Q: The target is a four helix bundle protein from the PVC group. Its site is a stretch of largely nonpolar helical surface bordered by charged and polar side chains. How does a minibinder cover the one while accommodating the other?

Target: MDLAQLVYQLTNTFPVDERFTLTSQLRRCATSIPSNIAEGQGRYSQPDFKRFLSIAHGSVRELETQILLAERLGYLEDQAVKQSLDLAAEAGRLIRGLANSIKTA

Starting binder: MSKFQKTILKIAQTVVRILKVLHGPSVKVSKKKVLEYLKNPNKPASSASEEASKTGAFAIRAMGLKSEEEIDEVIEKLNNA

Co-folded model of the target and the binder:
């Protein structure tokens, strides 16, 4: 009885704690996109810049995965999932377009 | 503004919009924080608004902007994204 009550109380607060952790992960994934672009721009080699754009595109994929995980865990509303995935896809297209504008040797 | 700079700005605007969708419309890019992150890019961010300001600093650096007028213009565009 007392153990079952404690387990219930701990699991009731569990989704709130995971929500804060997940929102920090989502926030950092989103910020890594411009961070990798800025890092690549500081380099003088076009192949190095194209590499950092590839890493930035990988950050978009990671963000999409984290959004979908948040959806499955019930931490994001359907409208927020749709809006954020649409925006992530837009960021991916912009990054790919930028990378394709760079000729390689 | 060059096509390259415009694309960087669009990416940063998209990231700020993502932060607003996930964390709410009160997410704001602060000029004070942008200037702090331009000086110390490794300083950790503790809120969605700090992450948005850090995004702005990264975009400004990638665009190669140095004047305060250009920085102010980018911040306004990010907040109106």
């Amino acid at each position: 009885m007392d153990l079952a009550q404690l387990v219930y109380q701990l699991t009731n607060t569990f989704p709130v704690d995971e929500r804060f952790t997940l929102t920090s992960q989502l926030r950092r994934c989103a910020t890594s996109i411009p961070s990798n672009i800025a890092e690549g721009q500081g380099r003088y080699s076009q192949p190095d810049f194209k590499r950092f754009l590839s890493i930035a595109h990988g950050s978009v994929r990671e963000l999409e995965t984290q959004i979908l995980l948040a959806e499955r865990l019930g931490y994001l509303e359907d409208q927020a999932v749709k809006q954020s995935l649409d925006l992530a896809a837009e960021a991916g297209r912009l990054i790919r377009g930028l990378a394709n504008s760079i000729k390689t040797a | 503004m060059s096509k390259f700079q415009k694309t960087i700005l669009k990416i940063a605007q998209t990231v700020v919009r993502i932060l607003k969708v996930l964390h709410g419309p009160s997410v704001k890019v602060s000029k004070k924080k942008v200037l702090e992150y331009l000086k110390n890019p490794n300083k950790p961010a503790s809120s969605a608004s700090e992450e948005a300001s850090k995004t702005g600093a990264f975009a400004i650096r990638a665009m190669g902007l140095k004047s305060e007028e250009e920085i102010d213009e980018v911040i306004e565009k990010l907040n109106n994204a």

A: This one lays its first helix along target residues such as Ile37, Leu87 and Leu94, while its third helix meets target Arg27, Pro34 and Glu39. All structures and binding effects here are computed, with nothing measured. Each step modifies the working design, meaning the best so far, and mutations are dropped unless I say they stay.

Q: The first step changes binder Arg17 to Leu and Glu51 to Phe. Arg17 rests on target Leu87; Glu51 forms a salt bridge with target Arg27 and a hydrogen bond with Thr31. What is the expected affinity change?

A: A large decrease, with no reliable binding pose. Losing the salt bridge may contribute, but the two mutations cannot be separated.

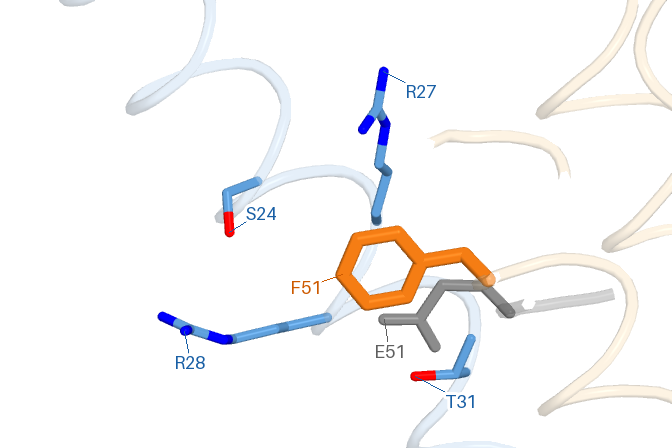
Glu51 to Phe near target Arg27 and Thr31, with the old side chain gray, the new one orange and target residues blue. Throughout, dashed lines are the polar contacts of just the one model drawn; only those that persist from model to model count as bonds in the text.

Q: With only Glu51 to Ile, replacing that same partner of target Arg27, is predicted binding tighter or looser?

A: Much looser, and again the model cannot place the binder confidently. Isoleucine offers neither charge nor side-chain hydrogen bonds, which this polar patch probably needs.

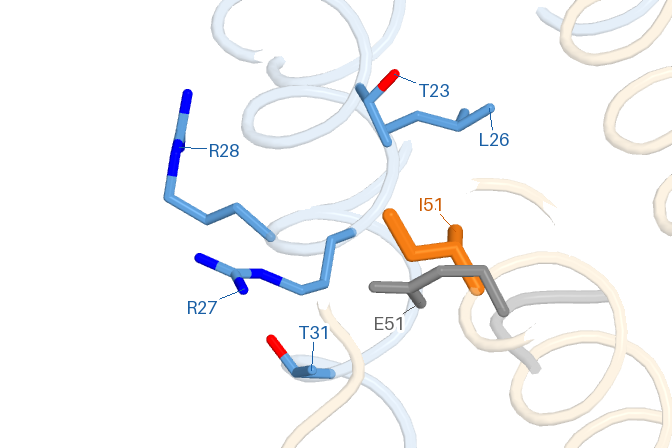
Glu51 to Ile beside target Arg27 and Thr31.

Q: Binder Ile8 only grazes target Ile37 and Leu98. What does Ile8 to Val do to modelled affinity?

A: Leaves it about level. Valine grazes the same pair, so the missing carbon apparently contributes little.

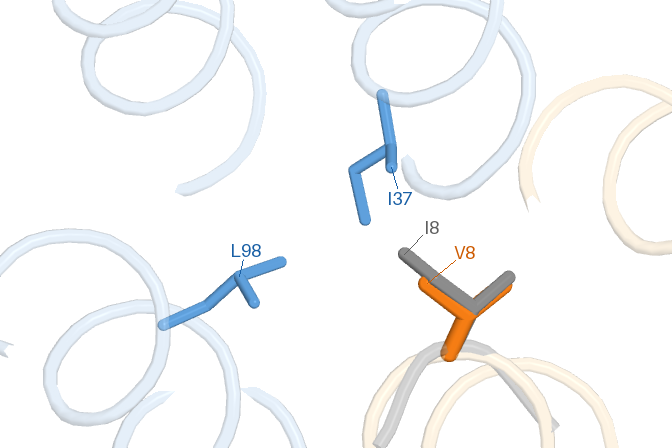
Ile8 to Val with target Ile37 and Leu98.

Q: Binder Thr14 sits against target Leu87 and Ala91. What change is expected from Thr14 to Met?

A: A steep drop, with no dependable pose. Methionine's long side chain may not fit where the helices come close.

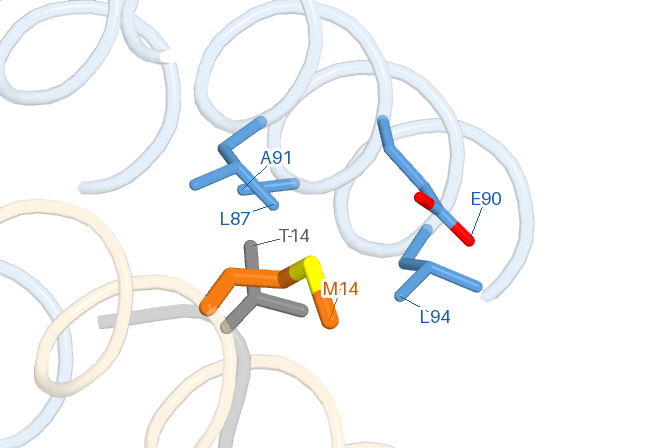
Thr14 to Met among target Leu87, Glu90, Ala91 and Leu94.

Q: Does Glu51 to Gln, at the contact with target Arg27 and Thr31, tighten or loosen computed binding?

A: Loosens it. Glutamine touches target Arg27 and Thr23 and hydrogen-bonds to the Thr23 backbone, but the salt bridge and the Thr31 bond are gone. Since its size resembles glutamate's, the charge probably matters.

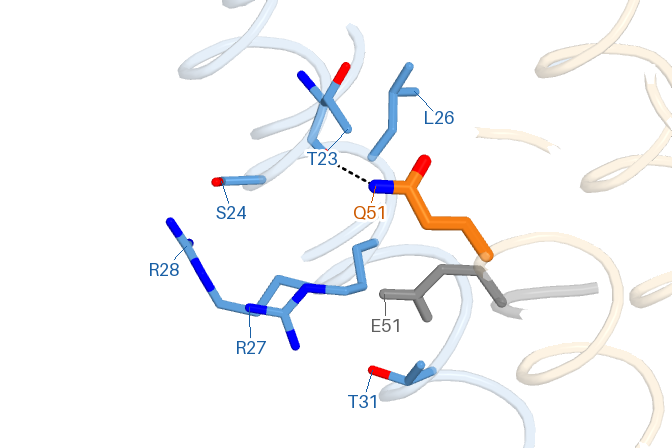
Glu51 to Gln near target Thr23, Arg27 and Thr31.

Q: Next come Thr14 to Leu and His23 to Phe. Thr14 contacts target Leu87 and Ala91, and binder His23 contacts target Thr23. What happens to predicted affinity?

A: It rises, and both mutations stay. Leu14 lies against target Glu90 and Ala91, while Phe23 reaches target Thr23, Leu26 and Arg27. Binder Ile18 gains target Ala88, and binder Leu19 shifts from target Arg27 to Ala30. Broader nonpolar packing is a plausible cause, though neither mutation can take the credit alone.

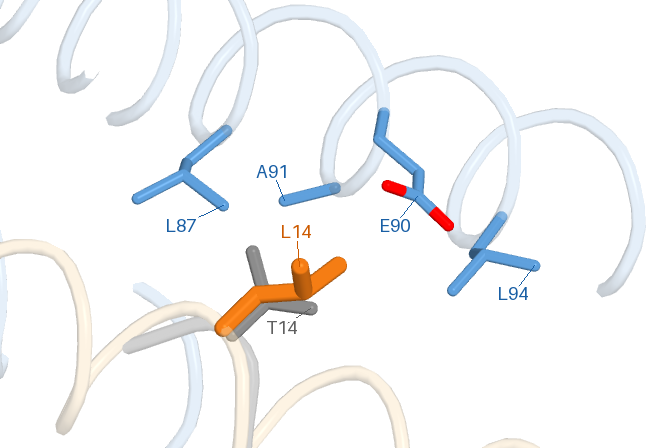
Thr14 to Leu among target Leu87, Glu90, Ala91 and Leu94.

Q: With Leu14 now against target Glu90 and Ala91, what is the expected effect of Leu14 to Phe?

A: A large decrease. The ring adds target Leu87 and Leu94, yet binder Lys10 loses Leu94. The extra contacts may reflect crowding more than fit.

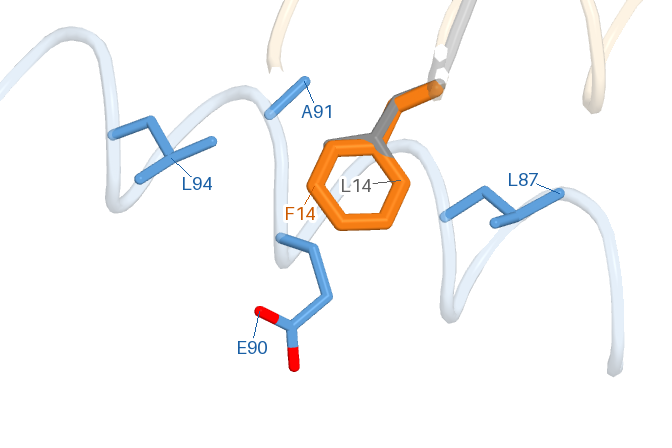
Leu14 to Phe with target Leu87, Glu90, Ala91 and Leu94.

Q: Binder Arg17 touches target Leu87, and Ile18 nestles among target Leu63, Leu87 and Ala88. Do Arg17 to Tyr and Ile18 to Trp together make modelled binding tighter or looser?

A: Far looser, leaving no trustworthy pose. Tryptophan may overfill the space around Ile18, but tyrosine could also be responsible.

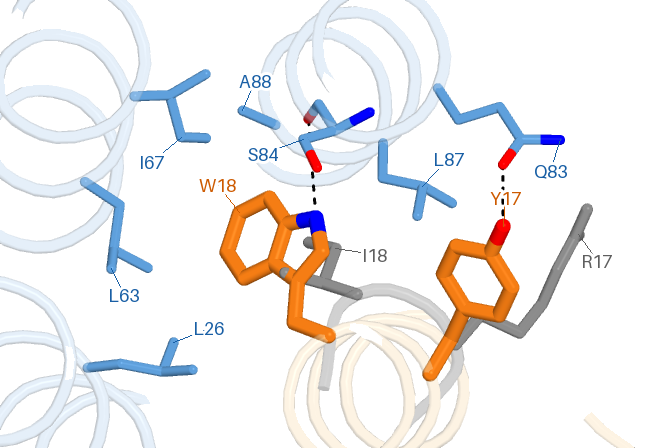
Ile18 to Trp and Arg17 to Tyr near target Leu63, Leu87 and Ala88.

Q: Ser47, in a binder loop, just brushes target Arg27. What does Ser47 to Glu do to computed affinity?

A: Very little. Glutamate also only brushes the arginine, so mere proximity of opposite charges seems insufficient.

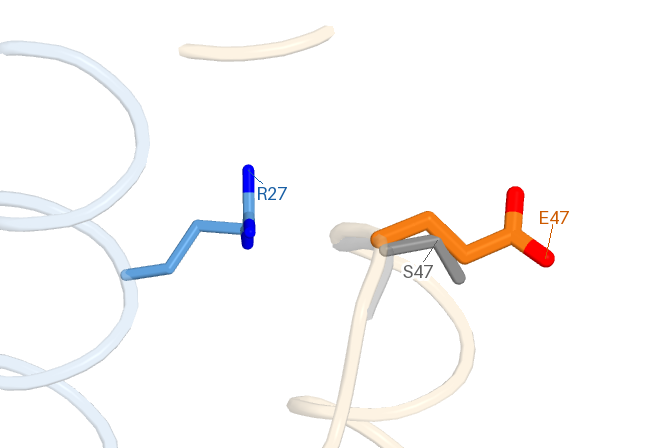
Ser47 to Glu near target Arg27.

Q: What change is expected from Arg17 to Tyr with Lys54 to Tyr, where the old residues contact target Leu87 and Thr31 respectively?

A: A sharp decrease, and the binder's placement becomes uncertain. Tyr17 appears in both of the latest double mutants, which makes it suspect without isolating it.

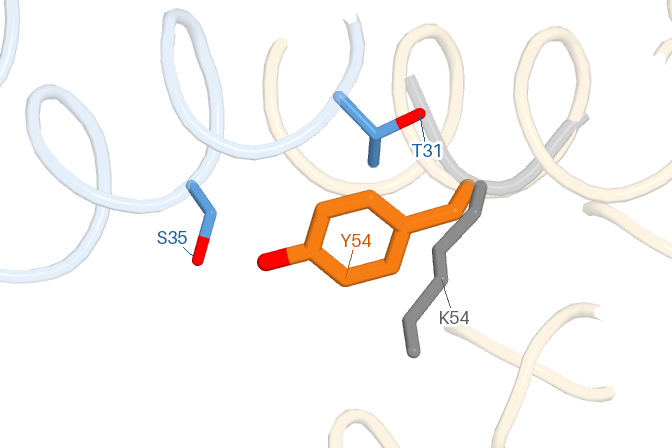
Lys54 to Tyr near target Thr31 and Ser35, with the variant overlaid on the earlier design's pose.

Q: Binder Glu51 faces target Arg27 and Thr31, and Phe58 covers target Thr31, Pro34, Ser35 and Ala38. Is predicted binding tighter or looser after Glu51 to Lys and Phe58 to Tyr?

A: Much looser. Lys51 still touches Arg27 and Thr31 but forms no salt bridge or hydrogen bond with them, and Tyr58 loses Thr31. The backbone of binder Ser46 does gain a hydrogen bond to Arg27. Repulsion between lysine and arginine is a likely contributor, though tyrosine's share is unknown.

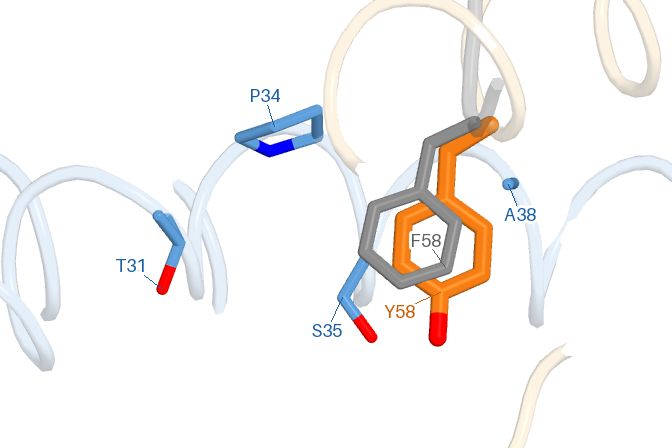
Phe58 to Tyr with target Thr31, Pro34, Ser35 and Ala38.

Q: What do Glu51 to Phe, opposite target Arg27, and Thr55 to Gln, where threonine rests on target Pro34, do to modelled affinity?

A: Reduce it greatly, with no convincing pose. That fits the earlier losses on removing the acid at 51, so it says little about Gln55.

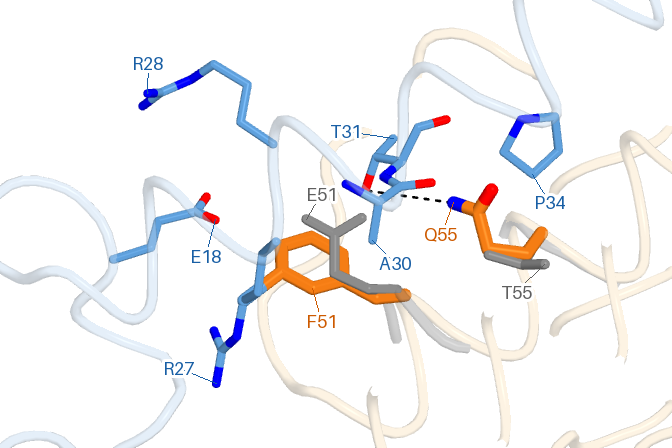
Glu51 to Phe and Thr55 to Gln near target Arg27, Thr31 and Pro34.

Q: Back at Leu14, against target Glu90 and Ala91, what is expected from Leu14 to Ile?

A: No change to speak of. Isoleucine keeps both contacts and adds target Leu87, while binder Val15 gains target Pro34. Compact branched side chains seem to suit this spot better than methionine or phenylalanine.

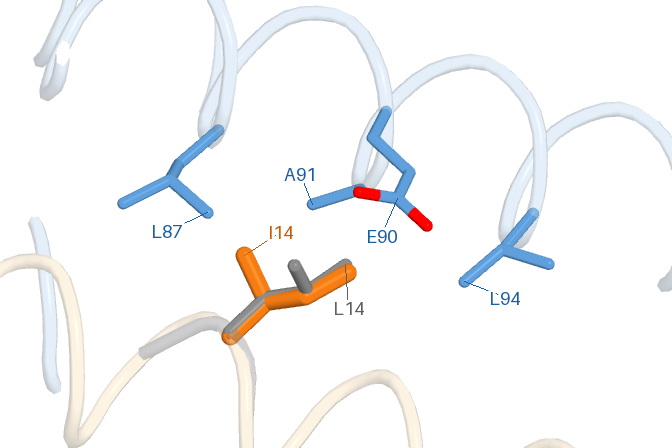
Leu14 to Ile among target Leu87, Glu90, Ala91 and Leu94.

Q: Ala45, in the binder loop, now makes only glancing contact with target Arg27. Does Ala45 to Pro tighten or loosen computed binding?

A: Neither; it is about the same. Proline has no lasting target contact, but there is presumably little to lose here.

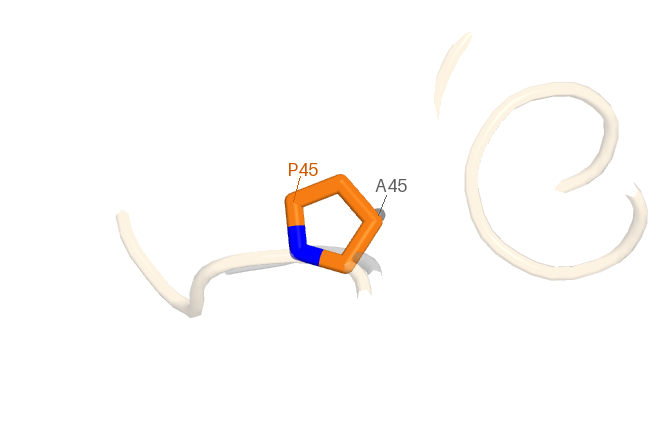
Ala45 to Pro, with no target residue near enough to show.

Q: Binder Lys10 lies on target Leu94, and Leu22 on target Leu26, Leu76 and Ser84. What do Lys10 to Phe and Leu22 to Tyr do to predicted affinity?

A: Lower it sharply, and no reliable pose emerges. Tyrosine may be too bulky or polar for that leucine-lined spot, though Phe10 could equally be the cause.

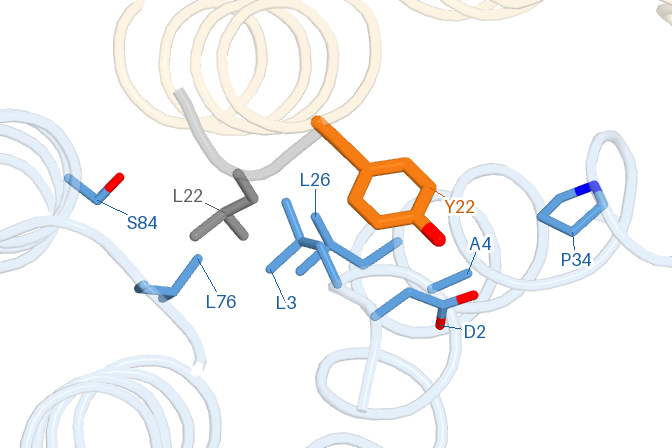
Leu22 to Tyr near target Leu26, Leu76 and Ser84.

Q: Binder Phe4 packs against target Gln41, Phe49 and Leu98. What is the expected affinity change for Phe4 to Arg?

A: An increase, so Arg4 stays. It retains Phe49 and Leu98 and hydrogen-bonds to Gln41, while binder Val21 gains target Ser84. Arginine's carbon chain can pack while its tip stays polar, which may suit this mixed patch better than a ring.

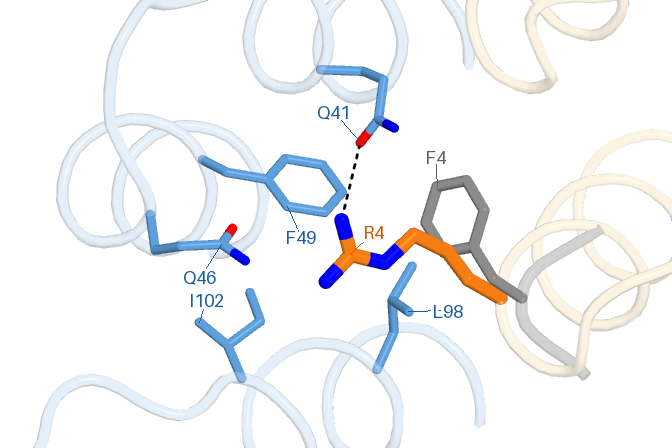
Phe4 to Arg with target Gln41, Phe49 and Leu98.

Q: In this working design, Glu51 packs against target Arg27 and hydrogen-bonds to Thr31. Is modelled binding tighter or looser with Glu51 to Asp?

A: Tighter, and Asp51 stays. It gives up the Thr31 bond but forms a salt bridge with Arg27, which also hydrogen-bonds to the backbone of binder Ala45 and Ser47. The shorter acid probably holds the arginine where the loop can reach it.

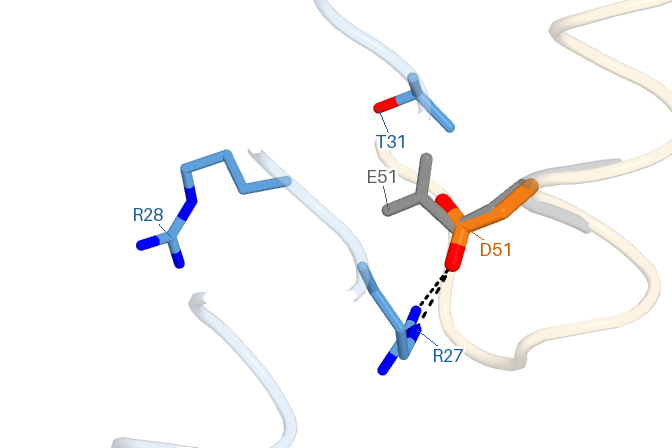
Glu51 to Asp beside target Arg27 and Thr31.

Q: Arg4 hydrogen-bonds to target Gln41 and touches Phe49 and Leu98. What does Arg4 to Leu do to computed affinity?

A: Leaves it about where it is, so arginine remains. Leucine keeps Phe49 and Leu98 without the hydrogen bond. That bond therefore looks dispensable, and the contacts do not fully explain arginine's advantage over phenylalanine.

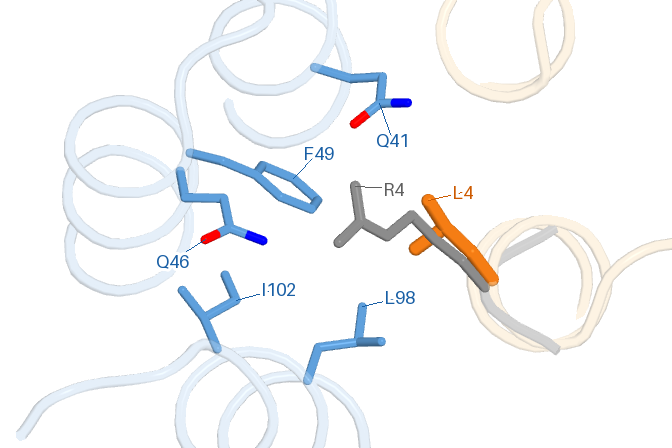
Arg4 to Leu with target Gln41, Phe49 and Leu98.

Q: Which design is best overall?

A: The one carrying Phe4 to Arg, Thr14 to Leu, His23 to Phe and Glu51 to Asp. It has a confidently modelled interface and is predicted to bind far better than the start.

Final binder: MSKRQKTILKIAQLVVRILKVLFGPSVKVSKKKVLEYLKNPNKPASSASEDASKTGAFAIRAMGLKSEEEIDEVIEKLNNA

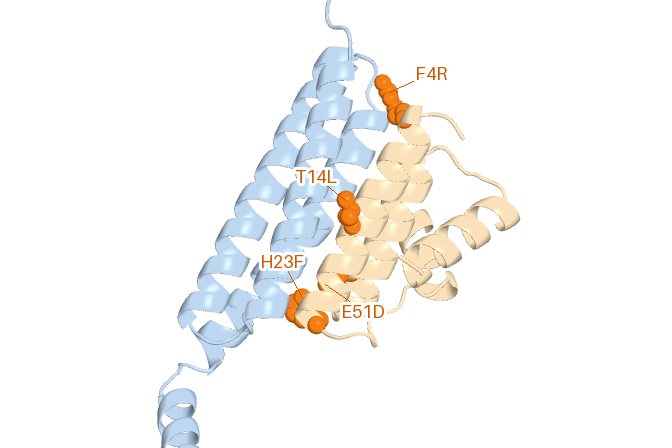
The final complex, with the target pale blue, the binder pale orange and side chains differing from the start as orange spheres.

Q: What does this target want from a binder?

A: The predictions favor an acid at binder position 51, preferably aspartate, paired with target Arg27 and supported by the loop backbone. Along the first helix, they favor leucine or isoleucine at 14 over target Ala91, and arginine or leucine at 4 against target Phe49 and Leu98. Phenylalanine at 23, reaching target Leu26, is favored at least alongside Leu14.

Binder Ile11, Val15, Ile18 and Leu22 supply much of the remaining nonpolar packing. On the third helix, Phe58 covers target Pro34 and Ala38, and Arg61 pairs with target Glu39. Positions 8, 45 and 47 tolerate the substitutions tried.

The predictions argue against neutral or positive residues at 51, and against methionine or phenylalanine at 14. New aromatic rings at 10, 17, 18, 22 and 54, and tyrosine at 58, also deserve caution, although each is seen only in a double mutant.